# Substitutions in a minibinder against a DUF427 protein

The target is a bacterial DUF427 domain-containing protein.

Target sequence: MSAISIAPNPSRVRVTLGGIVLAESDAALRLVEGRSSPVLYIPRADVRWELFTRTATRTHCPHKGDASYYAVTVDGTLRPDVVWSYEDPKAEVAAIKDHLAFYPSRVDAIEEVARG

Starting minibinder sequence: MSEEEIRALFMRSAEEILRRRGRPDVFAYYGSEEGKLADYLSIALRVEDLSTPEAVRRLAEQAADIYAAYYKEDPQ

Predicted structure:
Amino acid sequence: MSAISIAPNPSRVRVTLGGIVLAESDAALRLVEGRSSPVLYIPRADVRWELFTRTATRTHCPHKGDASYYAVTVDGTLRPDVVWSYEDPKAEVAAIKDHLAFYPSRVDAIEEVARG
Amino acid sequence: MSEEEIRALFMRSAEEILRRRGRPDVFAYYGSEEGKLADYLSIALRVEDLSTPEAVRRLAEQAADIYAAYYKEDPQ
Repeated sequence: MSAISIAPNPSRVRVTLGGIVLAESDAALRLVEGRSSPVLYIPRADVRWELFTRTATRTHCPHKGDASYYAVTVDGTLRPDVVWSYEDPKAEVAAIKDHLAFYPSRVDAIEEVARG
Repeated sequence: MSEEEIRALFMRSAEEILRRRGRPDVFAYYGSEEGKLADYLSIALRVEDLSTPEAVRRLAEQAADIYAAYYKEDPQ
């Protein structure tokens, strides 16, 4: 059995790229798998979804299911595969359905800030 | 420019840029017809104006920058 935990993130999460706030949420989930660093999953409703375009990249996790990947266009620059999402996750991680996880290296910042 | 001409120019430009930068490995990894550079262009064709050769070459330079950075994250 995998050691995956999912809990509400206690801080507000803000994601920025090219001077634009791509996502900002008080409802992010914090996913920890084994001893890995936590991954923040942000509800799609809190993301500027109109800026995102699905790419051809797909991956499979035996514990979470199939991930879809999205590009974002900001400041006249297309950034591919900056986020992934499990749109039909396995039951163990059903809570992350339609949440987005950003690669920290592919955006300008993923910040945890005080709740407003 | 036709879409076929755009694709050919983009791929030639990305290859030349990466070779000149001493990074032919990045093109070898991502430059197939079914690879990430081709996918990048397919996305760009939906969202950007690529009607001039200059726009296509600029896109290729952007893609080269992006995928050189991604290369160090991907397994080789």

All structures and binding effects here are computed rather than measured, and may be mistaken.

Design 1. D39E lengthens an aspartate in binder helix 3 that rests against target A56. Under this variant, interaction with the target is predicted to be favoured. The glutamate adds a hydrogen bond to the target A56 backbone and takes over contact with target T55 from binder I43, so its reach probably helps. This design becomes the parent sequence.

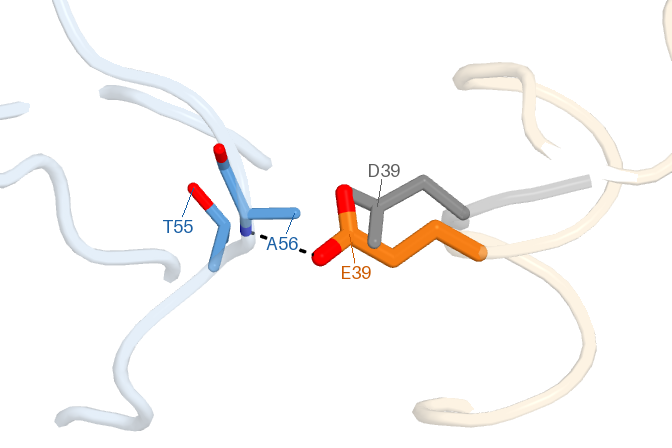
D39E beside target T55 and A56, with the old side chain gray, the new one orange and target residues blue. In every panel, a dashed line is a polar contact in that particular model; only those that persist from model to model count as bonds in the text.

Design 2. Y70E and E73D alter binder helix 4. Y70 hydrogen-bonds to the target P80 backbone and lies against target P80 and R106, while E73 hydrogen-bonds to target S105 and forms a salt bridge with R106. The modelled variant is seemingly a far weaker binder. It has no reliable placement; losing the ring, shortening the acid, or both could be responsible.

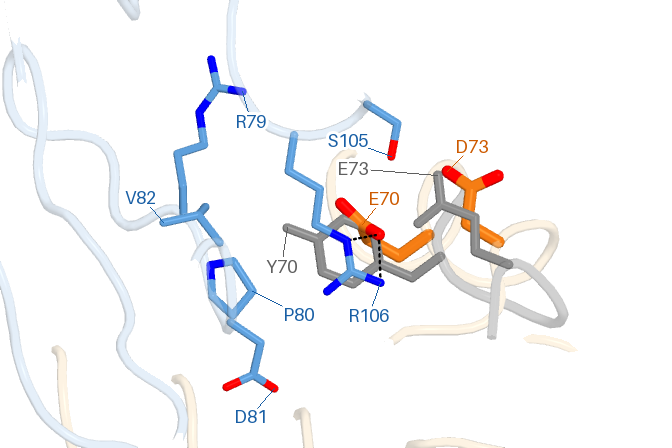
Y70E and E73D near target P80, S105 and R106.

Design 3. K36I and Y70I replace that same tyrosine and a helix 3 lysine, which hydrogen-bonds to target T57 and pairs with the charge of target D81. With both applied, predicted binding goes down sharply. The binder's position is uncertain, but isoleucine can make none of these polar bonds, which may explain the loss.

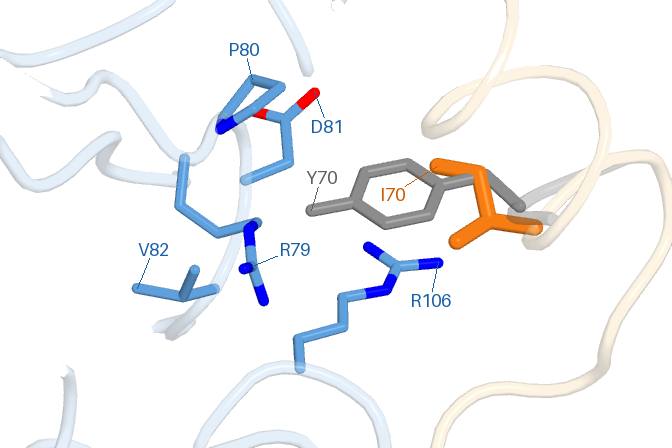
Y70I, laid onto the earlier design's pose, near target P80 and R106.

Design 4. K36Y and E39P replace the lysine bonded to target T57 and D81 and the glutamate beside target T55 and A56. According to the prediction, they make the binder much worse at holding the target. Y36 still touches target T57, and P39 target A56, but the polar bonds vanish, and proline may also strain the helix. New contacts from binder I43 to target T55 and binder Q76 to target W84 do not compensate.

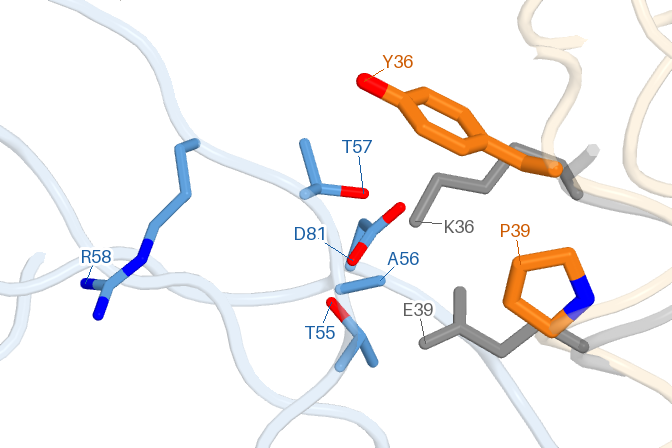
K36Y and E39P near target T55, A56, T57 and D81.

Design 5. E39R reverses the charge of the residue hydrogen-bonded to the target A56 backbone. The computed verdict is severe impairment. Arginine touches A56 without that bond, and target T55 returns to binder I43. The site probably prefers a hydrogen-bond acceptor, which the arginine side chain cannot supply.

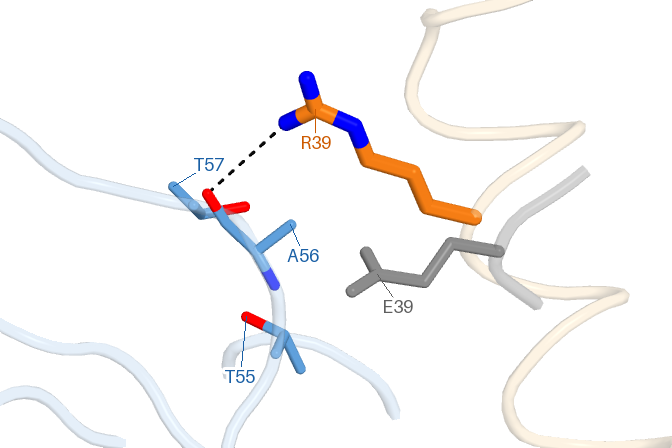
E39R beside target T55, A56 and T57.

Design 6. K36R keeps the positive charge that engages target T57 and D81. Under this variant, interaction is predicted to be disfavoured. Arginine retains the hydrogen bond to T57 but loses the salt bridge to D81, suggesting that the placement of the charge matters.

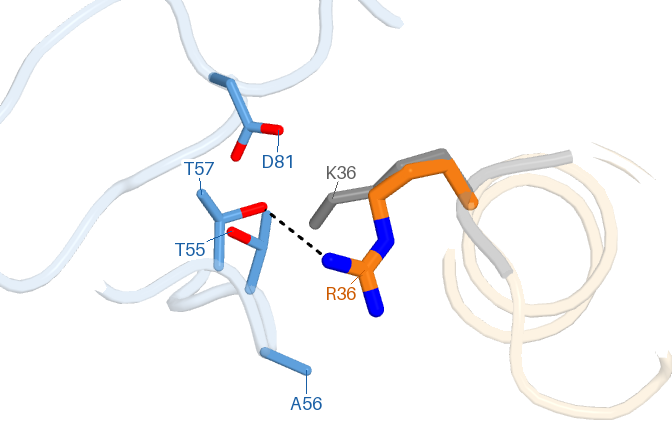
K36R near target T57 and D81.

Design 7. E39L and D74I replace the glutamate bonded to target A56 and a loop aspartate that grazes target R106. Modelled with the target, the variant appears a far weaker binder. No dependable arrangement emerges. Loss of the acceptor at position 39 would fit design 5, although D74I may contribute.

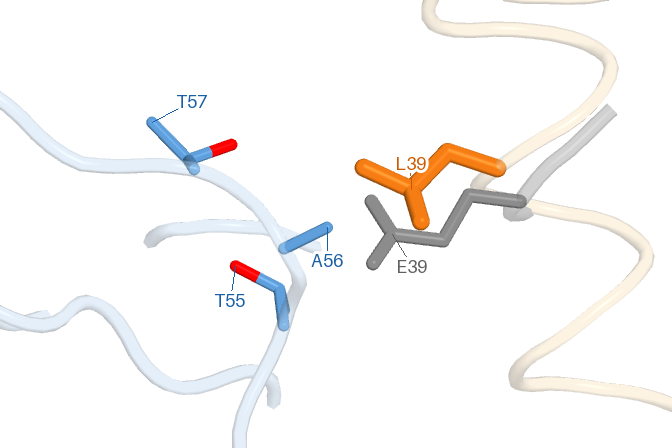
E39L beside target T55, A56 and T57.

Design 8. I43V and E48A shorten a helix 3 isoleucine lying against target L78 and a loop glutamate that just reaches target G76. With both applied, binding is expected to go down. V43 touches target T53 and L78, while A48 has no lasting contact. Binder R46 gains a hydrogen bond to the target R54 backbone, but binder E39 approaches target D81, and repulsion between these acids may offset that gain.

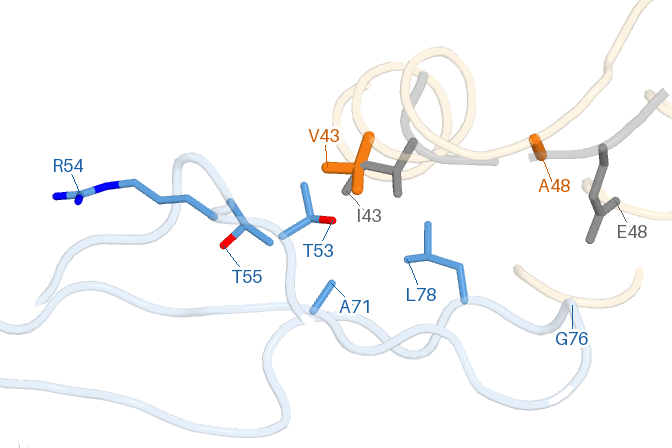
I43V and E48A near target T53, G76 and L78.

Design 9. R21E changes a helix 1 residue with no persistent target contact, and E48F replaces the glutamate at the edge of target G76. According to the prediction, the pair makes the binder better at holding the target. F48 spreads over target T73, G76, T77 and L78, and binder V47 now meets T73. Burial of this surface is the likely reason, as E21 makes no stable contact, though the substitutions are not tested separately. Both enter the parent sequence.

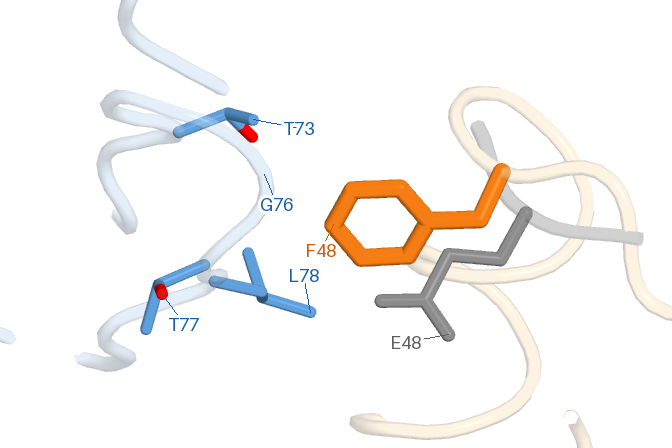
E48F beside target T73, G76, T77 and L78.

Design 10. Y70F removes the hydroxyl that bonds to the target P80 backbone. The predicted verdict is impairment. The ring still lies against target P80 and R106, so the missing hydrogen bond probably accounts for the cost.

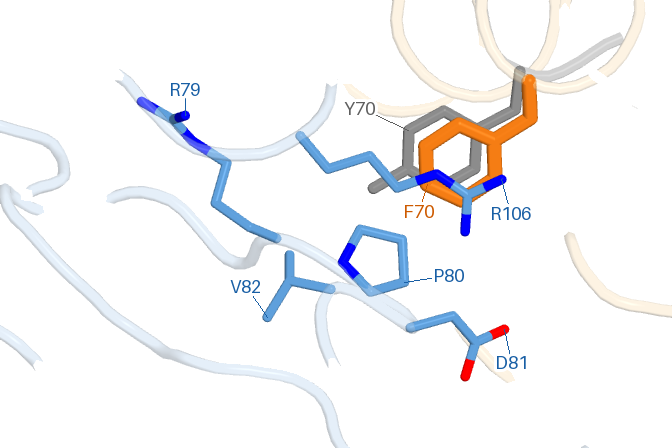
Y70F beside target P80 and R106.

Design 11. E39D restores aspartate where glutamate meets target T55 and A56, and V47H replaces a helix 3 valine touching target T73. Under this variant, interaction is predicted to be favoured. D39 keeps the backbone bond to target A56, and H47 hydrogen-bonds to target T53. Binder I43 regains target T55, while binder K36 now rests on target T57 without a hydrogen bond. The histidine's bond is a plausible source of the gain, but neither substitution is isolated. Both join the parent sequence.

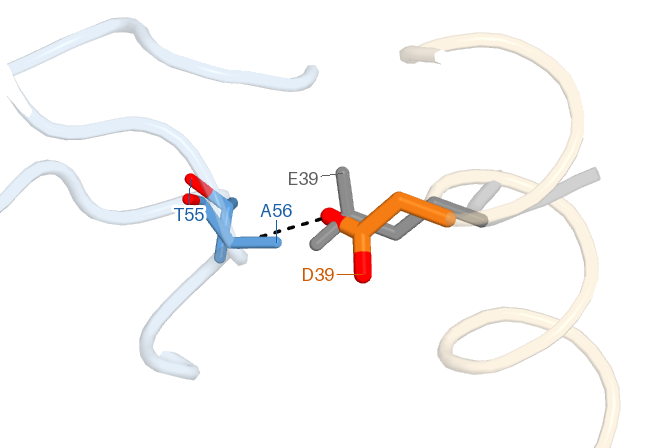
E39D beside target T55 and A56.

Design 12. F48V shrinks the side chain covering target T73, G76, T77 and L78. The modelled variant is seemingly a weaker binder. Valine only brushes G76 and is presumably too short to cover this patch. Binder K36 recovers its hydrogen bond to target T57 without making up the difference.

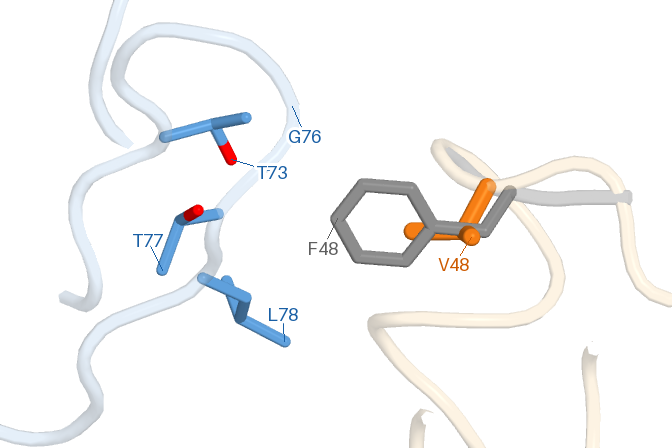
F48V beside target T73, G76, T77 and L78.

Design 13. Y67F removes the hydroxyl from a helix 4 tyrosine that leans on target P80. Predicted binding stays about flat. Phenylalanine preserves the contact, suggesting that the ring suffices here, unlike at binder position 70. The parent sequence keeps Y67.

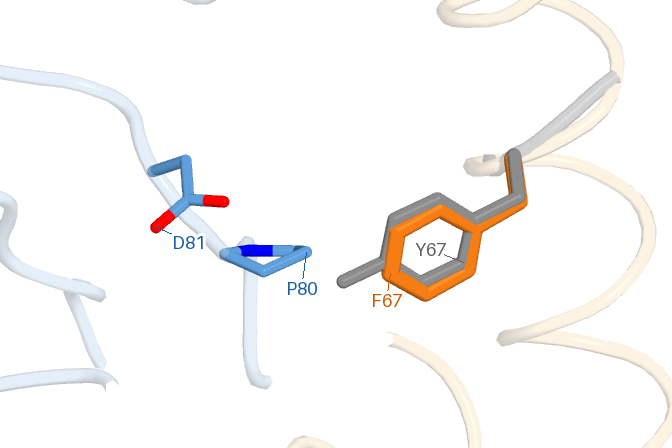
Y67F near target P80 and D81.

Design 14. K36R replaces the lysine resting on target T57, and A69R a helix 4 alanine with no lasting target contact. According to the prediction, the binder is hardly better or worse at holding the target. R36 skims target T57 and D81, and R69 finds no regular partner. Unlike in design 6, the lysine has no salt bridge to lose, which may explain the tolerance. Neither substitution is kept.

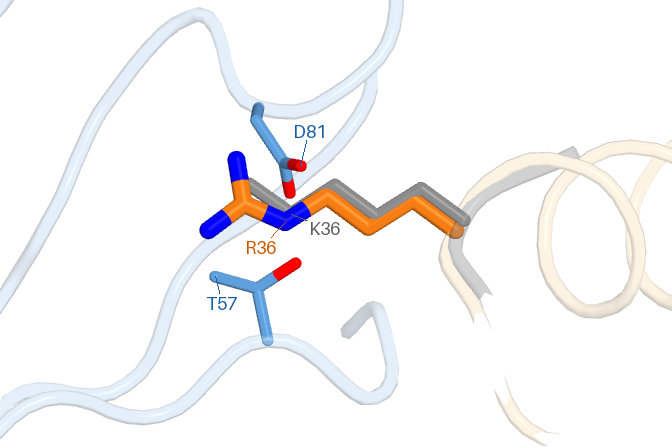
K36R near target T57 and D81.

Design 15. D39I and F48Q replace the aspartate bonded to target A56 and the ring covering target T73, G76, T77 and L78. The computed verdict is severe impairment. I39 touches target A56 without a hydrogen bond, and Q48 only grazes target G76 and L78. The losses of a polar bond and of nonpolar cover probably add up.

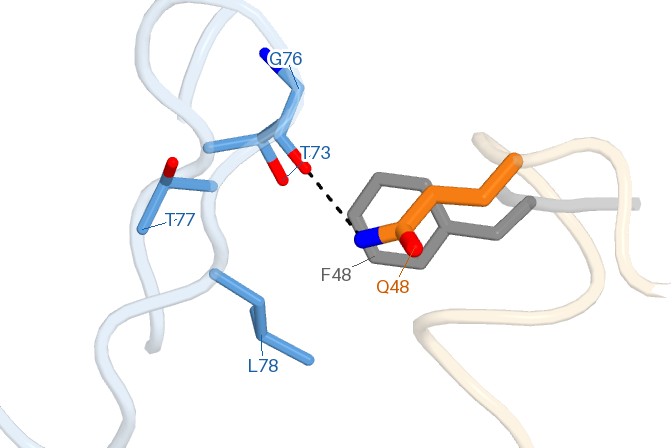
F48Q beside target T73, G76, T77 and L78.

Design 16. K36M and D39E change the residues meeting target T57 and A56, respectively. Under this variant, interaction is predicted to be disfavoured. Both contacts persist, and binder Q76 reaches target W84. However, E39 takes over target T55 from binder I43, and binder H47 loses its bond to target T53. That loss, or the methionine, may explain why the benefit of D39E in design 1 does not recur.

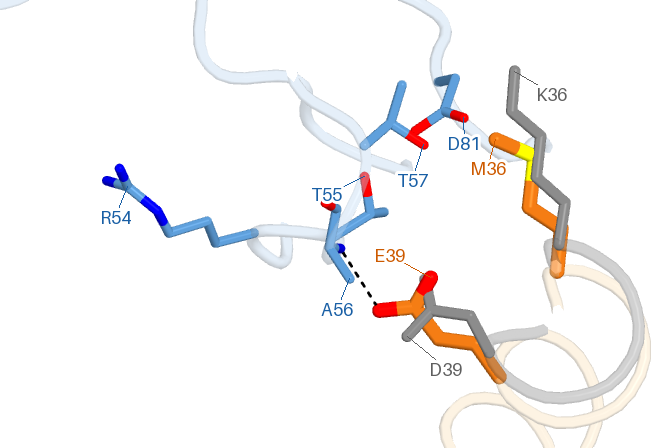
D39E and K36M near target T55, A56, T57 and D81.

Design 17. F48M replaces the ring over target T73, G76, T77 and L78, and D74E lengthens an aspartate that now forms a salt bridge with target R106. With both applied, binding is expected to stay roughly flat. M48 touches only target L78, and E74 has no stable contact. These reduced contacts do not explain the result. Neither substitution is kept.

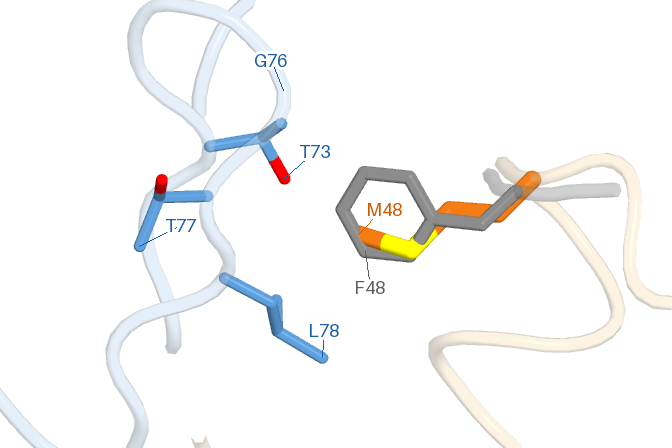
F48M beside target T73, G76, T77 and L78.

The best sequence overall is design 11, which carries R21E, V47H and E48F, with position 39 back at aspartate. Its interface is modelled with confidence, and it is predicted to bind far better than the starting design.

Final sequence: MSEEEIRALFMRSAEEILRREGRPDVFAYYGSEEGKLADYLSIALRHFDLSTPEAVRRLAEQAADIYAAYYKEDPQ

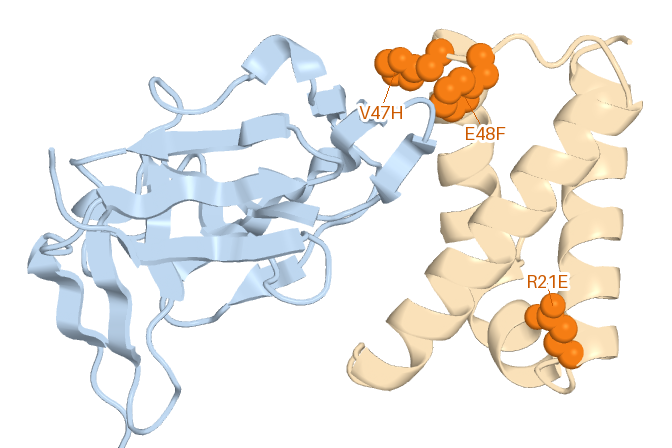
The final complex, with the target pale blue, the binder pale orange and side chains that differ from the start as orange spheres.

The predictions favour a binder that covers target L78 and P80 with nonpolar surface and places hydrogen bonds around them. Binder Y40, I43, I66, Y67 and Y70 supply that cover, although Y40 and I66 are never varied. Position 70 does best as tyrosine, bonded to the target backbone, whereas position 67 also accepts phenylalanine. Position 48 suits a large hydrophobic residue: phenylalanine, or possibly methionine.

Around this core, the predictions favour an acid at binder position 39 for the target A56 backbone, histidine at 47 for target T53, and retaining E73 for target S105 and R106. Lysine is the safest choice at 36. They argue against arginine, proline or hydrophobic residues at 39, small or polar residues at 48, and removing the hydroxyl or ring at 70, though several of these warnings rest on paired substitutions.